# Shaping a minibinder against tetratricopeptide repeat protein 28

The starting design is a 90-residue minibinder that lays two helices against tetratricopeptide repeat protein 28 from Osteoglossocephalai, possibly a single domain of it.

Target: MKLDKSPFVVVSVIGQELLTASHQGASVVVLEAALKIGTCSLKLRGSVFSALSSAYWSLGNTEKSISYMQQDLEVAKTLGEQELDTCE

Starting binder: SSSRTIPKARLLAGLLRRIIARLEDDDVSDDEIERNRSQLKKLVELFVDILGDEYFSEDEADDILDDIDNMSKDELIDLAEELADAAEAV

Backbone model:
Amino acid sequence: MKLDKSPFVVVSVIGQELLTASHQGASVVVLEAALKIGTCSLKLRGSVFSALSSAYWSLGNTEKSISYMQQDLEVAKTLGEQELDTCE
Amino acid sequence: SSSRTIPKARLLAGLLRRIIARLEDDDVSDDEIERNRSQLKKLVELFVDILGDEYFSEDEADDILDDIDNMSKDELIDLAEELADAAEAV
């Protein structure tokens, strides 16, 4: 069923909605809680890193914004390596 | 592609513009310049990985990273402006 919701998905969706509503402080708390829950999906983890990077940028925390952007990039590299391996 | 690349390019540009603003502050300290130099090096690495060979080869990025260690404040600003302009054009 497409309606199955892991705790990670529920918490990360709430955190991303808070970011869209410009509640950046609450958003980073909720999104970091999602990371502690964890997920087996690299794609979903990357999305949370991307949202955290944007949230910390809005809060003026450049160092954490850069750090989460780096982690999002590492996910993207891993997903790209999986694609290359499949093609070969 | 454009759905994932454009938001990252816009955030990258924003981070670069903050470095520019800090370095352009008349009262910027040497410690603050060094922190922004370190952040700019990380942003160059991110720029290459997000935007790929469209703007830099990997060898050109390595050369820029080596050059950053010896750049003046004004040179750091010029580099950050070039990267921000490129990221905004995406």
């Amino acid at each position: 069923m497409k309606l199955d919701k892991s705790p990670f998905v529920v918490v990360s969706v709430i955190g991303q909605e808070l970011l869209t509503a410009s509640h950046q402080g609450a958003s980073v708390v909720v999104l970091e809680a999602a990371l502690k829950i964890g997920t087996c999906s690299l794609k979903l983890r990357g999305s949370v890193f991307s949202a955290l990077s944007s949230a910390y940028w809005s809060l003026g925390n450049t160092e954490k914004s850069i750090s989460y952007m780096q982690q999002d990039l590492e996910v993207a590299k891993t997903l790209g390596e999986q694609e290359l391996d499949t093609c070969e | 592609s454009s759905s994932r690349t454009i938001p990252k390019a816009r955030l990258l540009a924003g981070l670069l513009r903050r470095i520019i603003a800090r370095l352009e502050d008349d009262d910027v300290s040497d410690d603050e310049i060094e922190r922004n130099r370190s952040q700019l090096k990380k942003l160059v690495e991110l720029f290459v990985d997000i935007l790929g060979d469209e703007y830099f080869s990997e060898d050109e990025a390595d050369d820029i990273l080596d050059d950053i260690d010896n750049m003046s404040k004004d040179e750091l600003i010029d580099l950050a402006e070039e990267l921000a302009d490129a990221a905004e054009a995406v």

The binder's first helix rests on target W57 and M69, and its second runs along target I66, Q70 and L73. All structures and outcomes here are model predictions, plausible but never measured. Every substitution is in the binder, and each mutant is compared with the parent sequence, the best design so far.

## Mutant 1

Problem: Binder L15 packs against target W57, T62, I66 and M69, and binder L43 against I66. What do L15->Y and L43->P do?

Solution: The mutant ranks far worse, with no reliable placement. Proline probably disrupts the second helix, and tyrosine may crowd the interface.

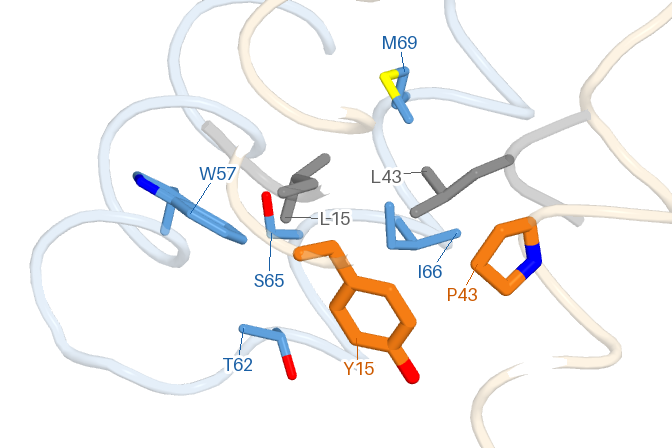
L15->Y and L43->P near target W57, I66 and M69, with old side chains gray, new ones orange and target residues blue. Only one of the repeated predictions is pictured each time, with dashes for its possible hydrogen bonds; the discussion ignores those that don't recur across predictions.

## Mutant 2

Problem: Binder R4 forms a salt bridge with target D72. How does R4->I fare with L15->Q, at the leucine beside target W57?

Solution: It ranks far worse, and the pose is uncertain. Losing a charge pair or burying a polar amide could be responsible.

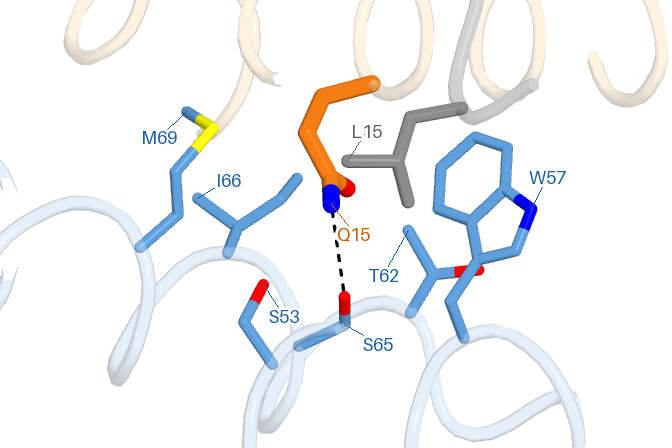
L15->Q near target W57, I66 and M69.

## Mutant 3

Problem: Binder K8 pairs with target D72, while binder L46 contacts target M69, Q70 and L73. What follows from K8->A and L46->N?

Solution: The pair is predicted to destabilize the complex greatly, leaving no dependable pose. Alanine has no charge, and asparagine likely suits the greasy patch poorly.

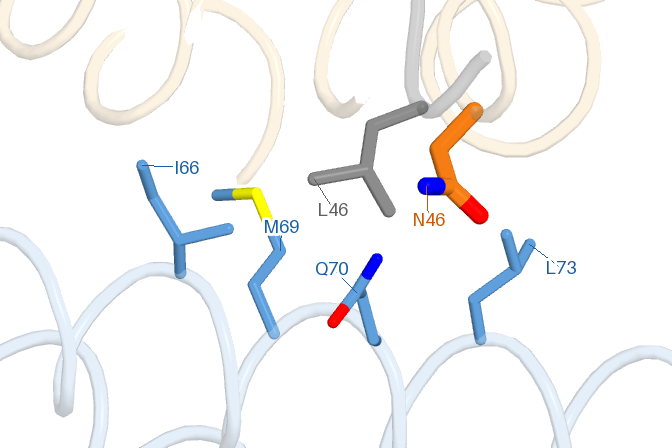
L46->N, overlaid on the earlier pose, near target M69, Q70 and L73.

## Mutant 4

Problem: Binder Q39 rests on target I66, and binder I50 grazes target M69. What happens with Q39->N and I50->V?

Solution: This mutant ranks far better and becomes the parent sequence. N39 keeps target I66 and hydrogen-bonds to target E63, while V50 grazes target L73. Binder T5 and I6 gain contacts, though binder L15 leaves target M69. The shorter side chains may let the helices settle differently, but neither can be credited alone.

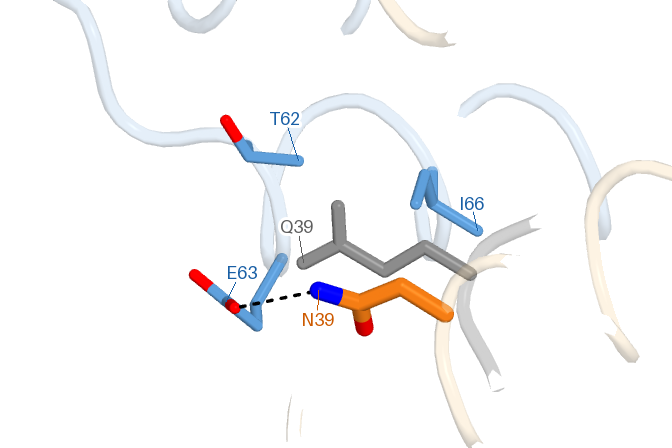
Q39->N near target T62, E63 and I66.

## Mutant 5

Problem: Binder L12 and V50 only brush target M69 and L73, respectively. What comes of L12->R and V50->H?

Solution: The result ranks far worse. Both new residues pack on those same partners, but binder T5 and I6 lose their contacts. Larger polar groups may fit these nonpolar spots badly.

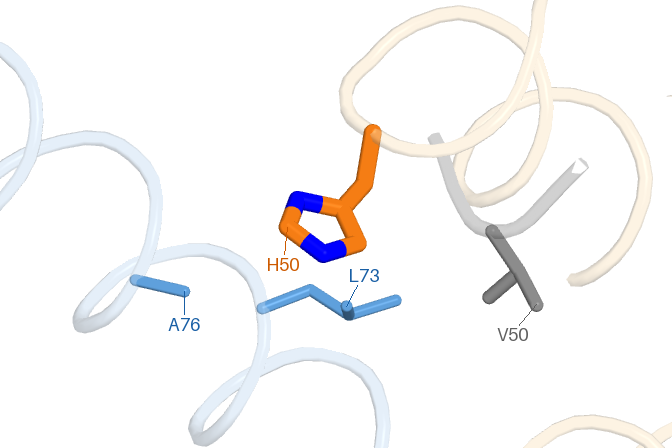
V50->H near target L73 and A76, with the old binder overlaid on the new pose.

## Mutant 6

Problem: Binder L11 sits on target S53, W57 and M69, and binder D49 pairs with target K77. How do L11->Y and D49->W perform?

Solution: They rank far worse, without a trustworthy pose. Tyrosine may be too bulky here, and tryptophan forfeits the salt bridge.

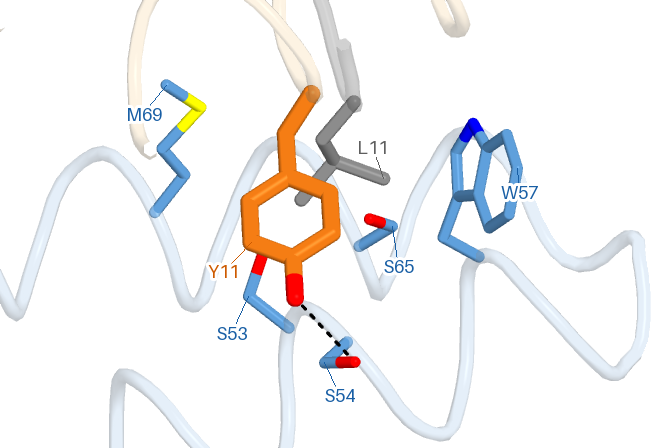
L11->Y near target S53, W57 and M69.

## Mutant 7

Problem: With the same contacts at stake, what do L11->N and D49->V do?

Solution: Strong destabilization is predicted, and the placement is unresolved. Asparagine probably covers target W57 and M69 poorly, and valine cannot pair with target K77.

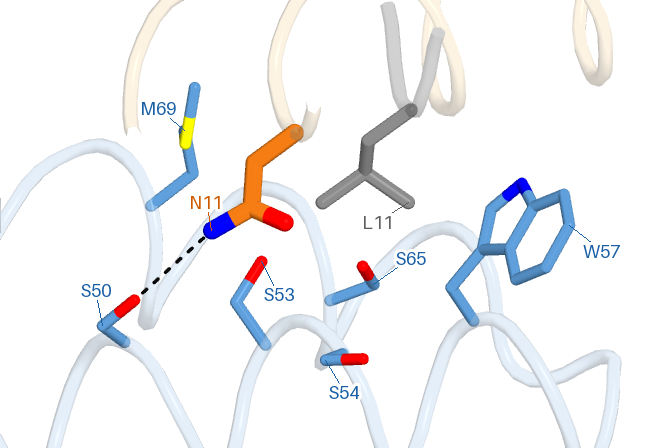
L11->N near target S53, W57 and M69.

## Mutant 8

Problem: Binder L12 skims target M69, and binder L46 lies against M69, Q70 and L73. What is the effect of L12->M and L46->W?

Solution: The mutant ranks far worse and finds no convincing pose. An oversized tryptophan is a plausible, unisolated cause.

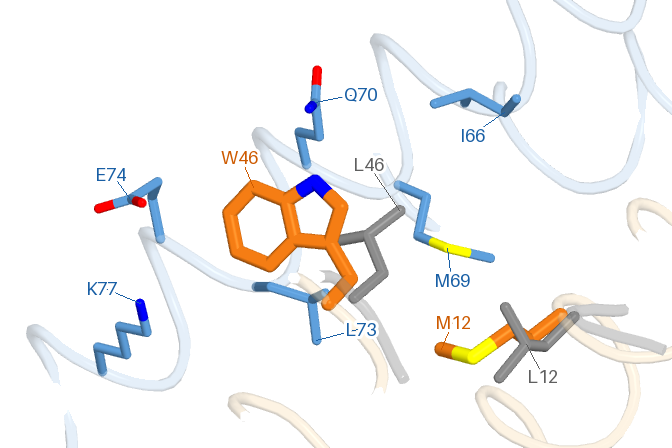
L46->W and L12->M near target M69, Q70 and L73.

## Mutant 9

Problem: Binder L11 covers target S53, W57 and M69, and binder N39 hydrogen-bonds to target E63. Where do L11->Q and N39->F rank?

Solution: They rank far worse. Q11 hydrogen-bonds to target S53 but leaves W57, and F39 trades its hydrogen bond for packing on target T62, E63 and I66. Binder D49 also nears the like-charged target E74. The new polar bond probably cannot replace nonpolar contact with W57.

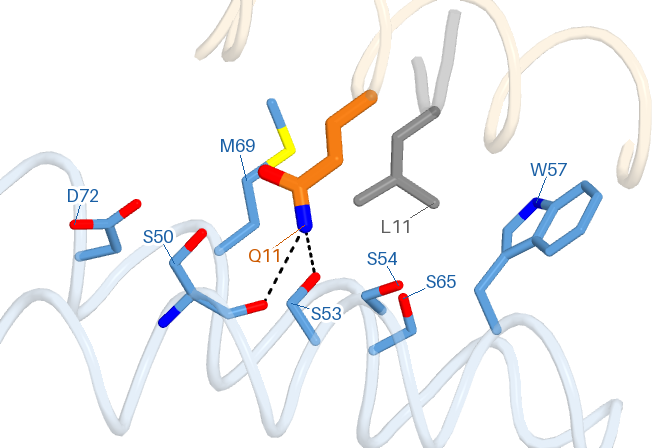
L11->Q near target S53, W57 and M69.

## Mutant 10

Problem: Binder G14 hardly reaches target W57, loop residues D27 and V28 make no lasting contact, and L46 meets target M69, Q70 and L73. What do G14->K, D27->G, V28->I and L46->I achieve?

Solution: The mutant ranks better and is the new parent sequence. K14 packs on target W57, I46 keeps leucine's partners, and the loop stays clear. Binder R22 gains a hydrogen bond to the target's G60 backbone, while binder T5 and I6 disengage. Lysine may help by covering W57 and favoring a helix more than glycine does.

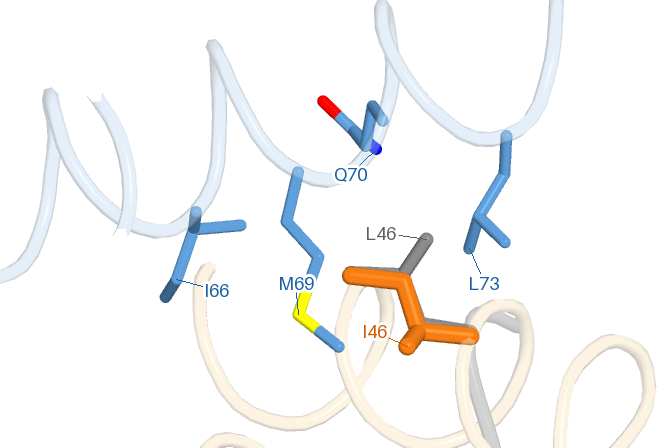
L46->I near target M69, Q70 and L73.

## Mutant 11

Problem: Binder L11 still touches target S53, W57 and M69, and binder N39 still bonds to target E63. What about L11->M with N39->F?

Solution: The ranking is essentially unchanged, so the parent sequence stays. M11 holds target W57 and M69, and F39 packs as in mutant 9. Binder R35 gains a salt bridge to target E63, while binder R22 loses its hydrogen bonds. This points to glutamine as mutant 9's problem, although the parent sequences differ.

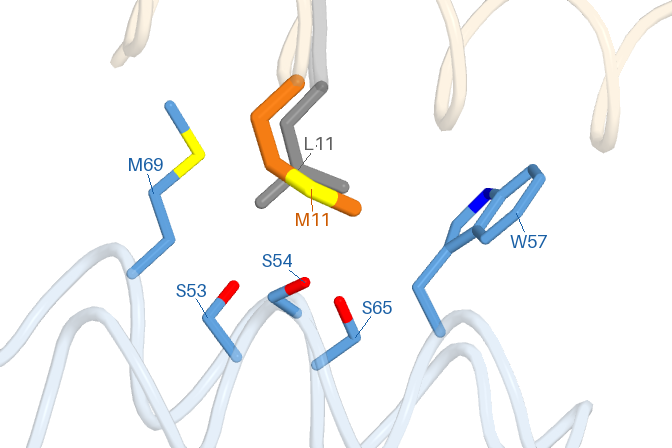
L11->M near target S53, W57 and M69.

## Mutant 12

Problem: Binder L12 grazes target M69, L15 contacts target W57 and I66, R18 bonds to the W57 backbone, and K42 rests on target I66 and Q70. How do L12->Y, L15->F, R18->N and K42->T fare?

Solution: Together they rank far worse. F15 adds target S65 and M69, Y12 still only grazes, and T42 loses target Q70. Hydrogen bonds vanish at binder positions 18, 22 and 39, which may outweigh the added packing.

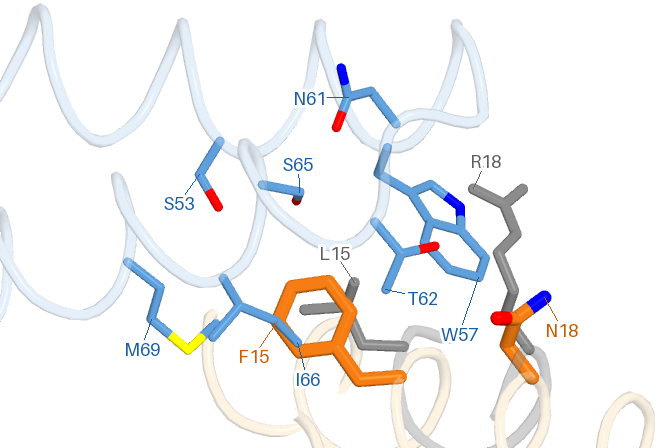
L15->F and R18->N near target W57, S65, I66 and M69.

## Mutant 13

Problem: Binder L15 and R18 both lean on target W57. What results from L15->E and R18->K?

Solution: The predicted complex is severely destabilized, with no credible pose. Burying glutamate is likely costly, and lysine may not reproduce arginine's backbone bond.

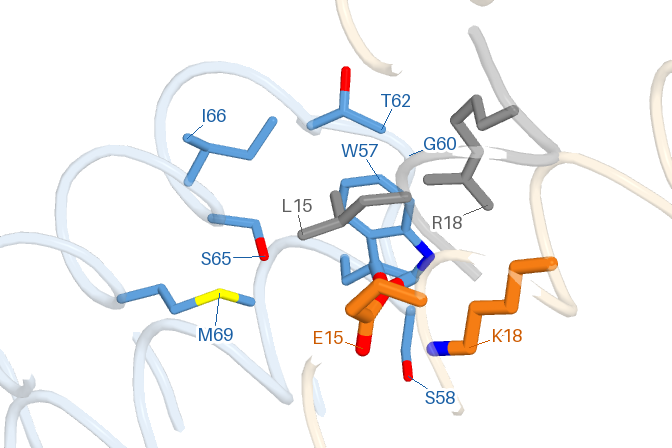
L15->E and R18->K near target W57, T62 and I66.

## Mutant 14

Problem: Binder K14 and L15 touch target W57, N39 bonds to target E63, and D49 pairs with target K77. What do K14->L, L15->M, N39->Q and D49->K change?

Solution: The mutant ranks worse. L14 keeps target W57, and K49 finds a salt bridge with target E74. However, M15 slips off W57 and Q39 loses target E63, losses that may explain the drop.

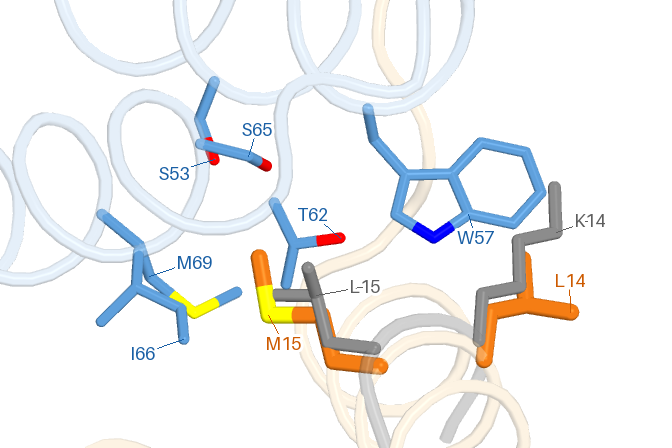
L15->M and K14->L near target W57, I66 and M69.

## Mutant 15

Problem: Binder R10 has no steady partner, R22 bonds to target G60 and T62, L43 touches target I66, and D49 pairs with target K77. What happens with R10->K, R22->I, L43->M and D49->E?

Solution: The mutant ranks about level, and the parent sequence is retained. K10 stays free and M43 keeps target I66, while I22 and E49 make only glancing contact. The lost polar bonds appear dispensable.

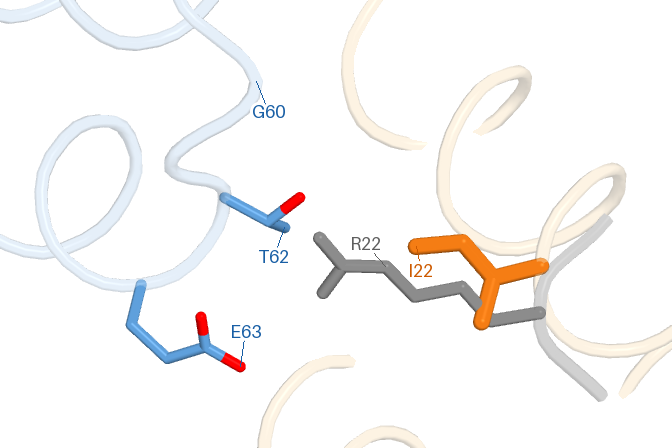
R22->I near target G60, T62 and E63.

## Mutant 16

Problem: Binder L11 and L15 pack on target W57, R22 bonds to target G60 and T62, and R35 touches target E63. How do L11->P, L15->A, R22->Y and R35->Y rank?

Solution: Far worse, with no settled pose. Proline likely distorts the first helix, and alanine leaves little to pack with.

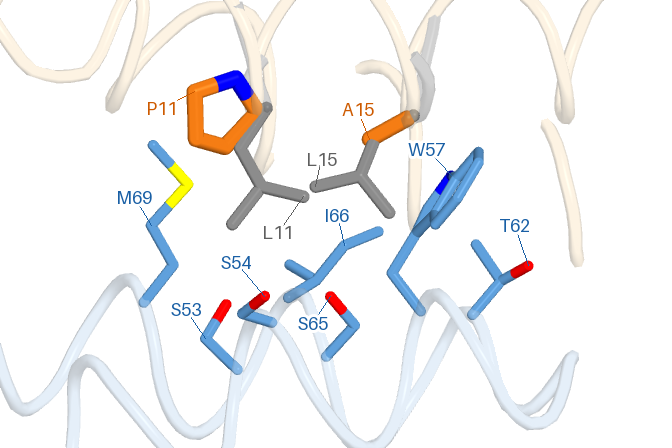
L11->P and L15->A, overlaid on the earlier pose, near target W57, I66 and M69.

## Mutant 17

Problem: Binder P7 has no persistent contact, and binder K8 pairs with target D72 and touches L73. What do P7->Q and K8->R do?

Solution: They are predicted to stabilize the complex and are kept. R8 retains both partners and adds target M69, while Q7 stays free. Binder R4 and R35 form salt bridges with target D72 and E63, respectively, though binder R22 loses target G60. Arginine's reach, or a helix freed of proline, may be responsible.

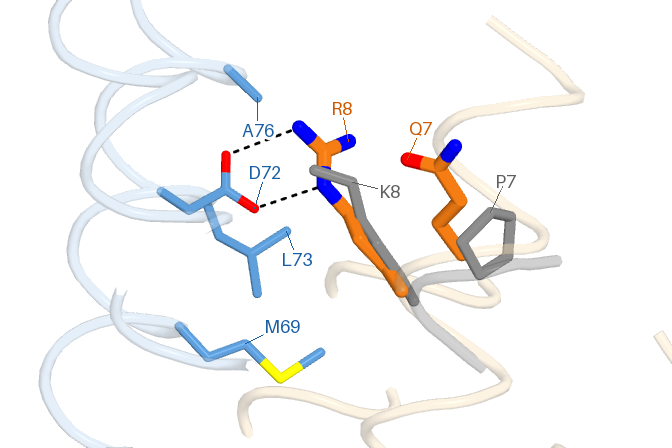
K8->R and P7->Q near target M69, D72 and L73.

## What this target wants

Mutant 17 is the best design. It carries the substitutions of mutants 4, 10 and 17, ranks far better than the start, and has a confidently predicted interface.

Final binder: SSSRTIQRARLLAKLLRRIIARLEDDGISDDEIERNRSNLKKLVEIFVDVLGDEYFSEDEADDILDDIDNMSKDELIDLAEELADAAEAV

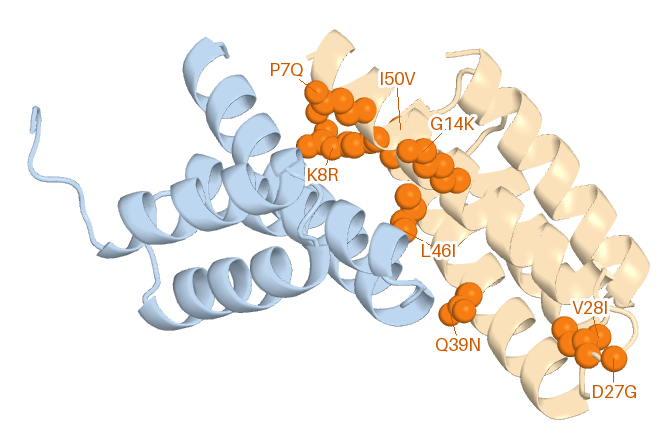
The final complex, with the target pale blue, the binder pale orange and side chains that differ from the start as orange spheres.

Because substitutions came in groups, these preferences are inferences. The predictions favor medium-sized nonpolar side chains at the center: leucine or methionine at binder 11 and leucine at 15 against target W57, leucine or methionine at 43 against target I66, and isoleucine or leucine at 46 against target M69 and L73.

Around them, the predictions favor binder arginines 4 and 8 facing target D72, K14 and R18 on target W57, R35 and N39 at target E63, and a small valine at 50. Binder positions 22 and 39 tolerate some change, as does 49. The things to avoid are prolines within the contact helices, and polar or bulky aromatic residues at binder 11, 15 and 46.